# Shaping a minibinder for an Abyssibacter guanylate cyclase domain-containing protein

Our target is a guanylate cyclase domain-containing protein from Abyssibacter, possibly just one domain of it. The site we will look at is a stretch of strands flanked by loops and helices.

Here is the target: MEICEGTVFFVDMRNFTLLCSRMAGNSDEDRVGPSGQTQYEERLSFLVSEMTELYATWRTIIRVHVDAGHIDRYLFQVLGDGVMIAVDGPRHAQVAFSAAQDMAAKVHQRLREFSNPRIESLGIRRRADWLDFGIGICSGQFAYVKVPDGGQEDGDRYTILGTAANYASRVEEANKDHFDTRITIAQPTVDLLCADVGLDPTAYRAIEDHFGLRYLWKHRMQGVKAIGLYIYPVTTA

And here is the starting design, an 82-residue minibinder: MSFKELVKALNFVLSLSNDDIDDDDIIDAIQSLSKKIFKRLKYTKKKDKKLYKKLLDIIKKYGGGNPVFDSIVGIFEASDSN

Here is the predicted structure of the unmutated complex.
Amino acid sequence: MEICEGTVFFVDMRNFTLLCSRMAGNSDEDRVGPSGQTQYEERLSFLVSEMTELYATWRTIIRVHVDAGHIDRYLFQVLGDGVMIAVDGPRHAQVAFSAAQDMAAKVHQRLREFSNPRIESLGIRRRADWLDFGIGICSGQFAYVKVPDGGQEDGDRYTILGTAANYASRVEEANKDHFDTRITIAQPTVDLLCADVGLDPTAYRAIEDHFGLRYLWKHRMQGVKAIGLYIYPVTTA
Amino acid sequence: MSFKELVKALNFVLSLSNDDIDDDDIIDAIQSLSKKIFKRLKYTKKKDKKLYKKLLDIIKKYGGGNPVFDSIVGIFEASDSN
């Protein structure tokens, strides 16, 4: 077990339960089409393909940013409808924030190709309802924990435990349930961003001018102490 | 509670907050009031664009220069631009 100072963020899909319920389909989905699959099987295969591509895109983005930041170790862990990412090393808060901004920007690129009858057949008419996501970020202590293989894949697996992961999870929940913005960041991460560039972390206007981060207030989250939250507004155009 | 009353209540509760002291009741009030304001803005933006703009004007008028209200207005105006 190795205890680190780093930054953790969660990328969580919006409307995933809605998408899964629409895979249940209607009476027509038992019919086998020209592909040899039912409509349900075609819908599920399409959703899996799209999610796989999205996860691969996010994995590439974090790899580019950690490489540029000269970070030797990071975690990318798929959690079904989302991803947990942890980085430790030089300027880990800036690396994580930059990666999150890039992930948010790349949603627009994917959505430019949104004009697909298969998505419309799911009753999904708005781009915001198709594989949209939010991001919660917090910095602090965590430990890399080696998890026994469980017989599914070769080699050791790692996860993280610690306050940074717990807070980051709650920040993402607050984003989803209260603000519904693309990126929400906790005070400990903003403090590190400020320290990296010599900014006073109480100078909210300077923080907005430099990072594009808007302070909200201290926010109470379940199971954790109330902490300050900031948002990074991302336009969808 | 009217939208104007929500904005005034949030402004008042924000004036009670102290950076050195975490008062649980004040934090809970801020969260409750801000959540109602966000919900009203999201709903009205979808249903009645004219009224939505009036609600933003109410925040600008009665928010009293508090940076929290600038952040709320900025979130919603940024989403309007594209």

All structures and binding effects here come from computation, not measurement. Residues mentioned with numbers above 100 are the target's, and the rest are the binder's.

At the start, binder helix 2 supplies most of the interface. D24 and D28 form salt bridges with target R220, I30 and S34 rest against W217, and F38 meets F179. From helix 4, V68 touches W217 and S71 hydrogen bonds to the Y215 backbone. We compare each variant with the current lead, the best design up to that point.

## D28Y/S34V

As long as D28Y/S34V is included, the binder is predicted to underperform the starting design. Tyrosine removes a negative charge facing R220, and valine lacks the hydroxyl with which S34 hydrogen bonds to H178. Either loss could matter, but the variant cannot be placed reliably on the target. We keep the starting design.

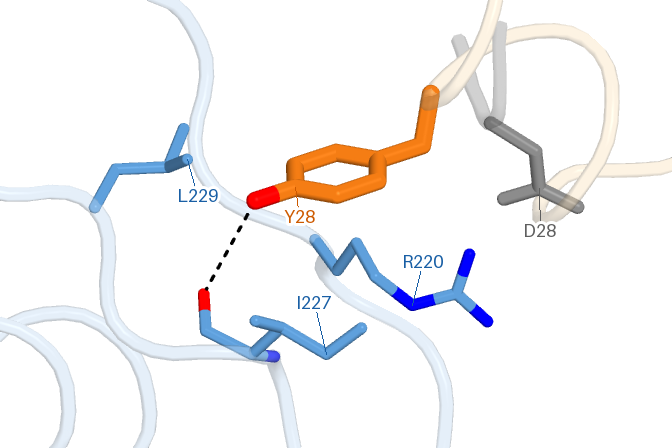
D28Y near target R220, I227 and L229, with the old side chain gray, the new one orange and target residues blue. These views use one predicted model apiece and draw its polar contacts as dashes; the text follows the consensus of the predictions, so the two can differ.

## D28R/K35R

Once D28R/K35R is made, the predicted interaction is undermined. In the current lead, D28 pairs with R220, while K35 lies against H178 and makes a backbone hydrogen bond to it. Arginine at 28 would plausibly repel R220, though we have no dependable pose to check. Both edits are dropped.

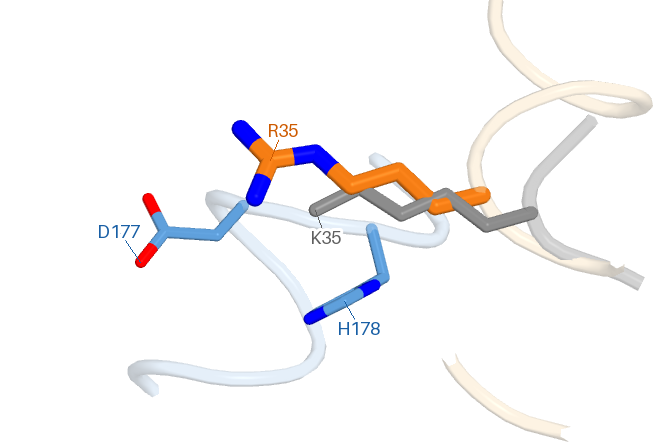
K35R beside target D177 and H178.

## D24A/Q31P

When D24A/Q31P is modeled, the complex is destabilized. Alanine cannot keep D24's salt bridge to R220, and proline cannot replace Q31's hydrogen bond to the R220 backbone. Proline may also distort helix 2, since it lacks a backbone amide hydrogen. The new contacts are uncertain, and the current lead stands.

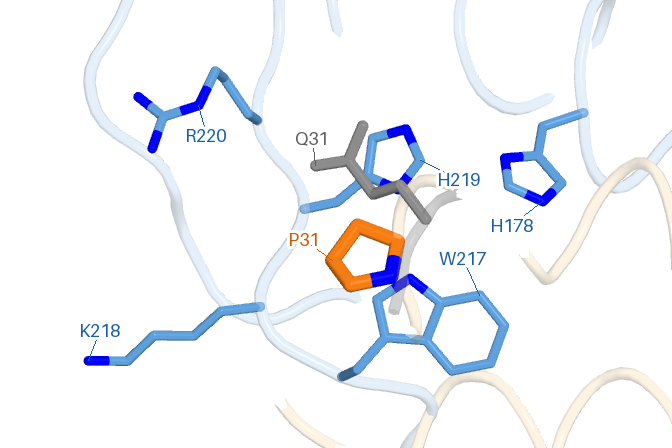
Q31P laid onto the earlier pose, near target W217, H219 and R220.

## A78L/N82R

The A78L/N82R variant probably binds about as strongly as the current lead. On helix 4, leucine settles against P233, which alanine only grazes. At the binder's tip, arginine trades N82's packing against T235 for glancing contact with R112 and T236. Elsewhere, Q31 gains a hydrogen bond to H219 and I75 reaches T181. These additions bring no clear benefit, and neither edit is kept.

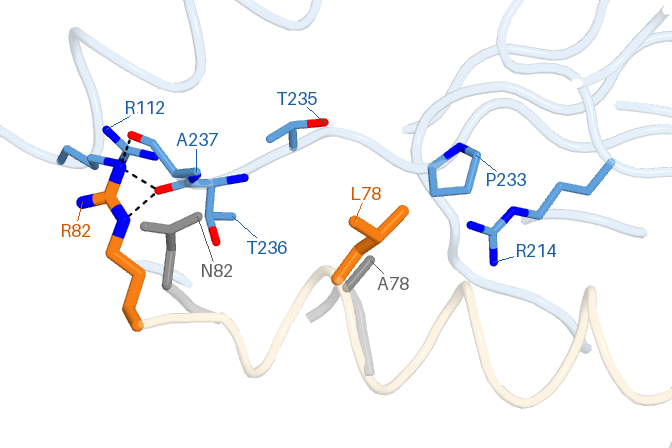
A78L and N82R with target R112, P233, T235 and T236.

## F38I/S71Q

In models of the complex, F38I/S71Q binds less favorably than the current lead. Isoleucine removes the aromatic ring that meets F179, and glutamine may be too long to reproduce serine's hydrogen bond to the Y215 backbone. Without a trustworthy pose, both explanations remain inferences. We leave these edits behind.

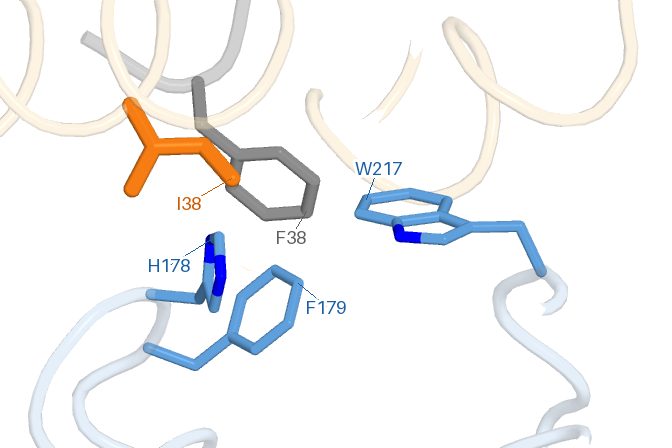
F38I near target H178, F179 and W217.

## S34Q/F76A

As long as S34Q/F76A is included, the binder is expected to outbind the starting design by a wide margin. Where S34 contacts H178 and W217, glutamine lies against L216 and hydrogen bonds to its backbone. F76 has no stable target contact, and alanine just brushes F179. Meanwhile, L14 and S17 on helix 1 come against W217, and I27 reaches K218.

Glutamine's longer reach may suit the target strand, and losing a bulky ring may let the helices settle, but we cannot separate these effects. This variant becomes the current lead.

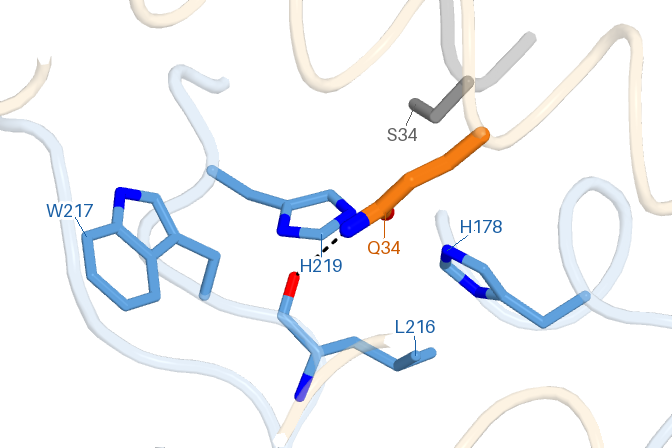
S34Q among target H178, L216, W217 and H219.

## I27Y/G74W

Once I27Y/G74W is made, the modeled interaction is severely undermined. I27 nestles among K218, H219, R220 and A226, while G74 on helix 4 skims R214. Large rings may crowd either place, although no reliable pose emerges. The current lead is unchanged.

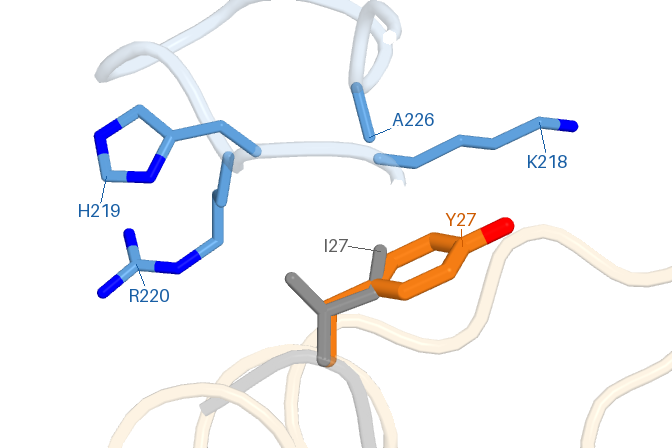
I27Y among target K218, H219, R220 and A226.

## L14H/G74W

When L14H/G74W is modeled, the complex is greatly destabilized. Tryptophan does pack against R214 and P233, going well beyond glycine's light touch, but histidine loses L14's hold on W217. The binder shifts, gaining contacts such as I21 with W217 while separating S17 from W217, I27 from H219 and F38 from L216. The new packing apparently costs more than it earns, and we discard both edits.

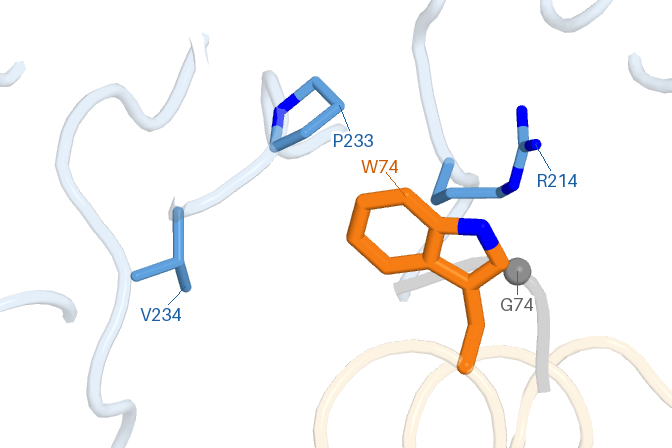
G74W near target R214, P233 and V234.

## F38Q/K42F

The F38Q/K42F variant probably binds much less strongly. In the current lead, F38 sits against H178, F179 and L216, while K42 lies along F179 and forms a salt bridge with D180. The edits make a hydrophobic contact polar and remove a paired charge. A ring one helical turn along seems no substitute, though its placement is uncertain. Neither edit stays.

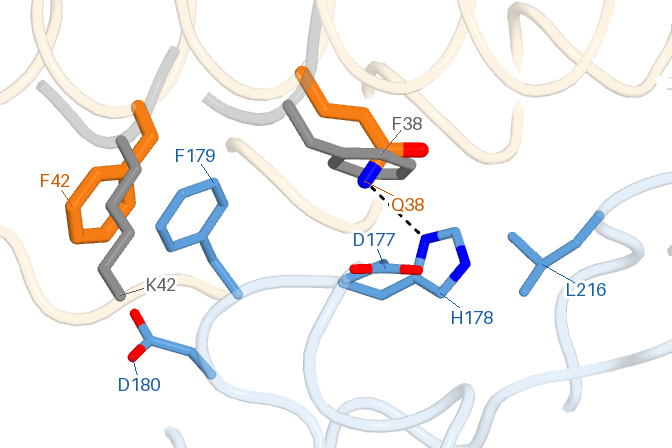
F38Q and K42F near target H178, F179, D180 and L216.

## S17A/Q34G

In the computed complex, S17A/Q34G binds far less favorably than the current lead. Alanine gives up S17's packing and hydrogen bond with W217. Glycine loses Q34's grip on L216, only grazes W217, and may loosen helix 2. L14 also leaves W217 and F38 leaves L216, although I72 picks up W217. We set this pair aside.

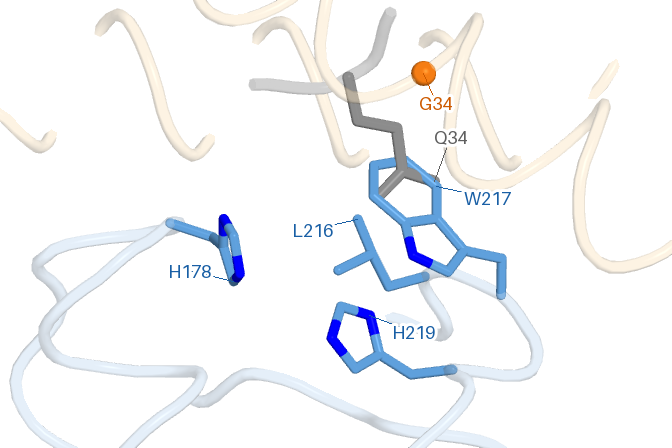
Q34G among target H178, L216, W217 and H219.

## K35T/F38M

As long as K35T/F38M is included, the binder is predicted to fall far short of the current lead. Threonine loses K35's salt bridge to D177 and only brushes H178. Methionine keeps F179 but misses H178 and L216, suggesting that a flexible chain cannot cover what the ring covers. Helix 4 contacts with Y204 and L216 also slip, and the edits are dropped.

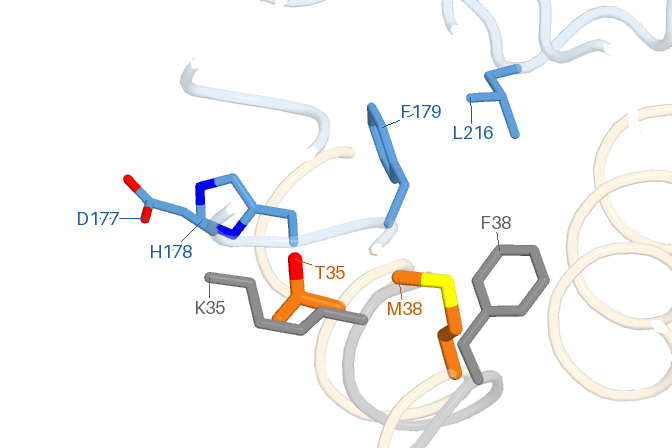
K35T and F38M near target D177, H178, F179 and L216.

## N18E/I21P

Once N18E/I21P is made, the predicted interaction is strengthened. Neither original residue holds a steady contact with the target. Now E18 on helix 1 leans on W217, P21 lightly touches K218, and A76 closes against F179. Glutamate's extra length may help it reach the tryptophan, while proline may stiffen its loop in a useful shape. Both edits enter the current lead.

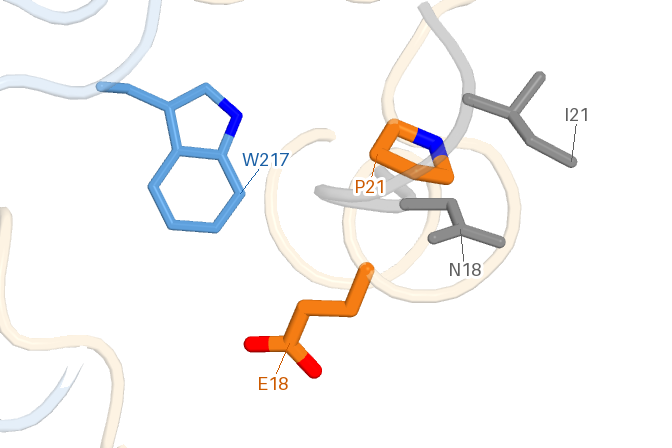
N18E and I21P with target W217, the old binder laid onto the new pose.

## E18N/A76F

When E18N/A76F is modeled, the complex is destabilized. These edits restore two starting residues. Asparagine barely reaches W217, where glutamate packs, and phenylalanine loses alanine's contact with F179. L41 and K42 also come away from F179, so a small residue at 76 may help the binder fit around that ring. We keep E18 and A76.

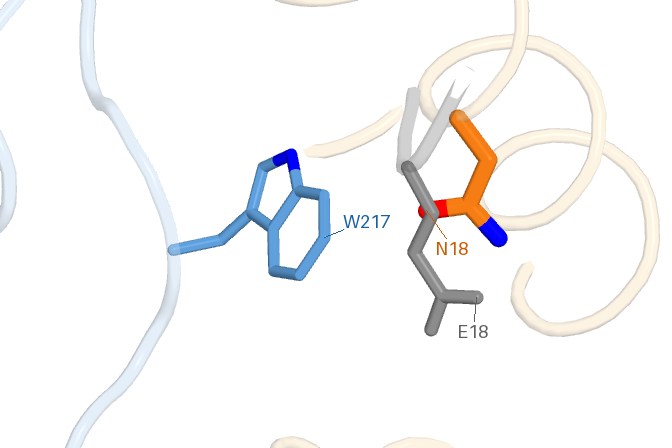
E18N beside target W217.

## P21F/N66D

The P21F/N66D variant probably binds much less strongly. In the binder's loops, P21 only grazes K218 and N66 only grazes W217, and neither replacement makes a lasting contact. Those local changes hardly explain so large a drop. Altered loop shapes might, since the S17 hydrogen bond to W217 and the D70 salt bridge to R205 both disappear. The current lead holds.

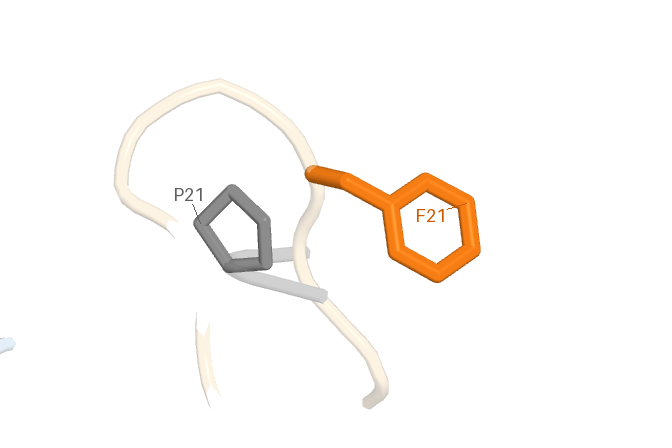
P21F, with the old binder laid onto the new pose and no target residue close enough to draw.

## S17L/F38H

In models of the complex, S17L/F38H binds far less favorably than the current lead. Leucine puts bulk where serine hydrogen bonds to W217, and histidine offers a smaller, more polar ring to H178, F179 and L216. Either could spoil the fit, but the pose is too uncertain to say. We take neither forward.

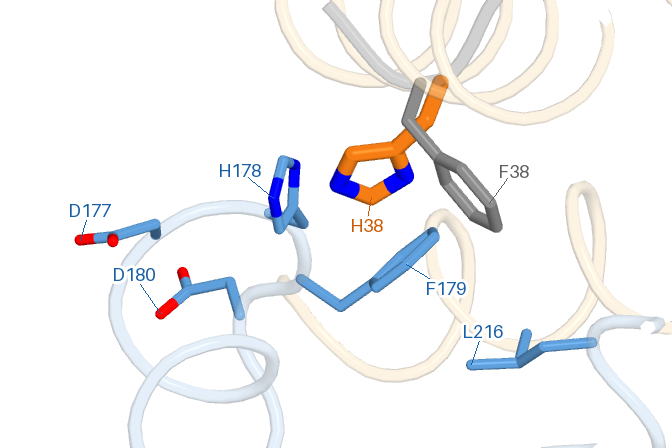
F38H near target H178, F179 and L216.

## I30L/G74I

As long as I30L/G74I is included, the binder is expected to underperform the current lead badly. Leucine changes the branching of a side chain resting on W217, and isoleucine adds bulk where glycine skims R214. We get no dependable pose, but crowding at 74 would also fit both G74W variants. We retain I30 and G74.

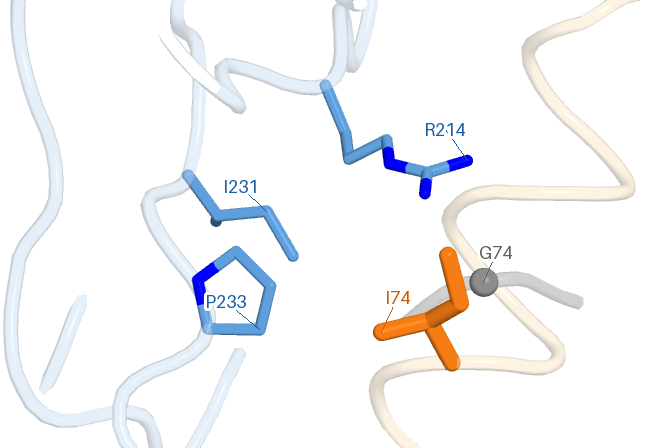
G74I near target R214, I231 and P233.

## S81D/N82D

Once S81D/N82D is made, the predicted interaction stays much as in the current lead. S81 only brushes R112, T235 and A237, while N82 hydrogen bonds to the V234 backbone. Neither aspartate keeps a steady contact, which suggests that the binder's tip contributes little. The edits are not adopted.

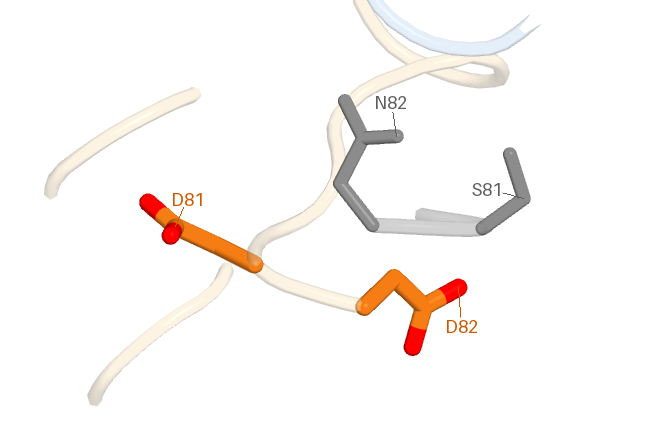
S81D and N82D, with the old binder laid onto the new pose and no target residue near enough to draw.

## S15K/S17G

When S15K/S17G is modeled, the complex is stabilized. Position 15 makes no steady target contact before or after. Glycine gives up serine's hydrogen bond and only skims W217, while K45 gains packing against F179. The contacts do not readily explain the improvement, but they suggest that the S17 hydrogen bond is dispensable. We keep both edits.

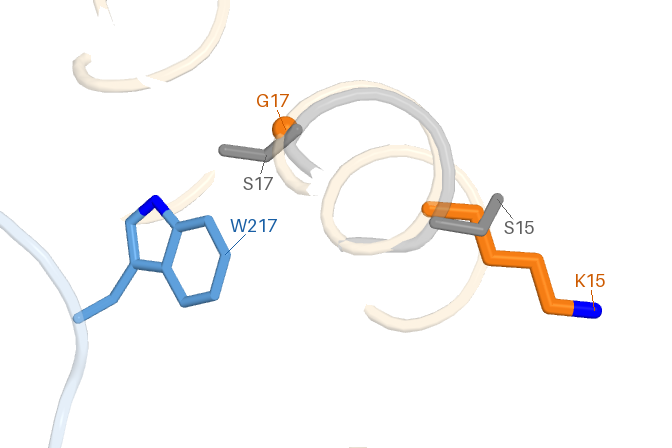
S15K and S17G with target W217.

## What this target wants

The best design carries S15K/S17G/N18E/I21P/S34Q/F76A and is predicted to bind far better than the start, with a confidently modeled interface.

Here is its sequence: MSFKELVKALNFVLKLGEDDPDDDDIIDAIQSLQKKIFKRLKYTKKKDKKLYKKLLDIIKKYGGGNPVFDSIVGIAEASDSN

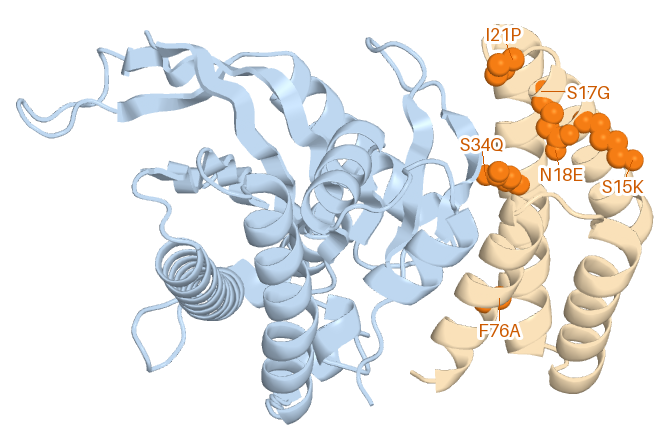
The whole final complex, with the target pale blue, the binder pale orange and side chains that differ from the start as orange spheres.

So what do we take away? Because the edits come in pairs, preferences at single positions are inferences. The predictions favor hydrophobic side chains around target W217, supplied by binder L14, I30 and V68, with I27 and I75 packing nearby. They favor polar side chains that reach the target's backbone: Q31 to R220, Q34 to L216 and S71 to Y215. At 38 they favor phenylalanine, spanning H178, F179 and L216, and every variant that replaces it fares worse.

Around that center, they favor complementary charges, with binder D22, D28 and D70 facing target K218, R220 and R205, and binder K35 and K42 near D177 and D180. Glutamate at 18, proline at 21 and small residues at 17, 74 and 76 appear to support the fit, while edits at the tip make little difference.

The predictions argue against bulk at 74, proline at 31 or glycine at 34 within helix 2, removing the acids that face R220, and adding contacts at the expense of packing around W217 and F179.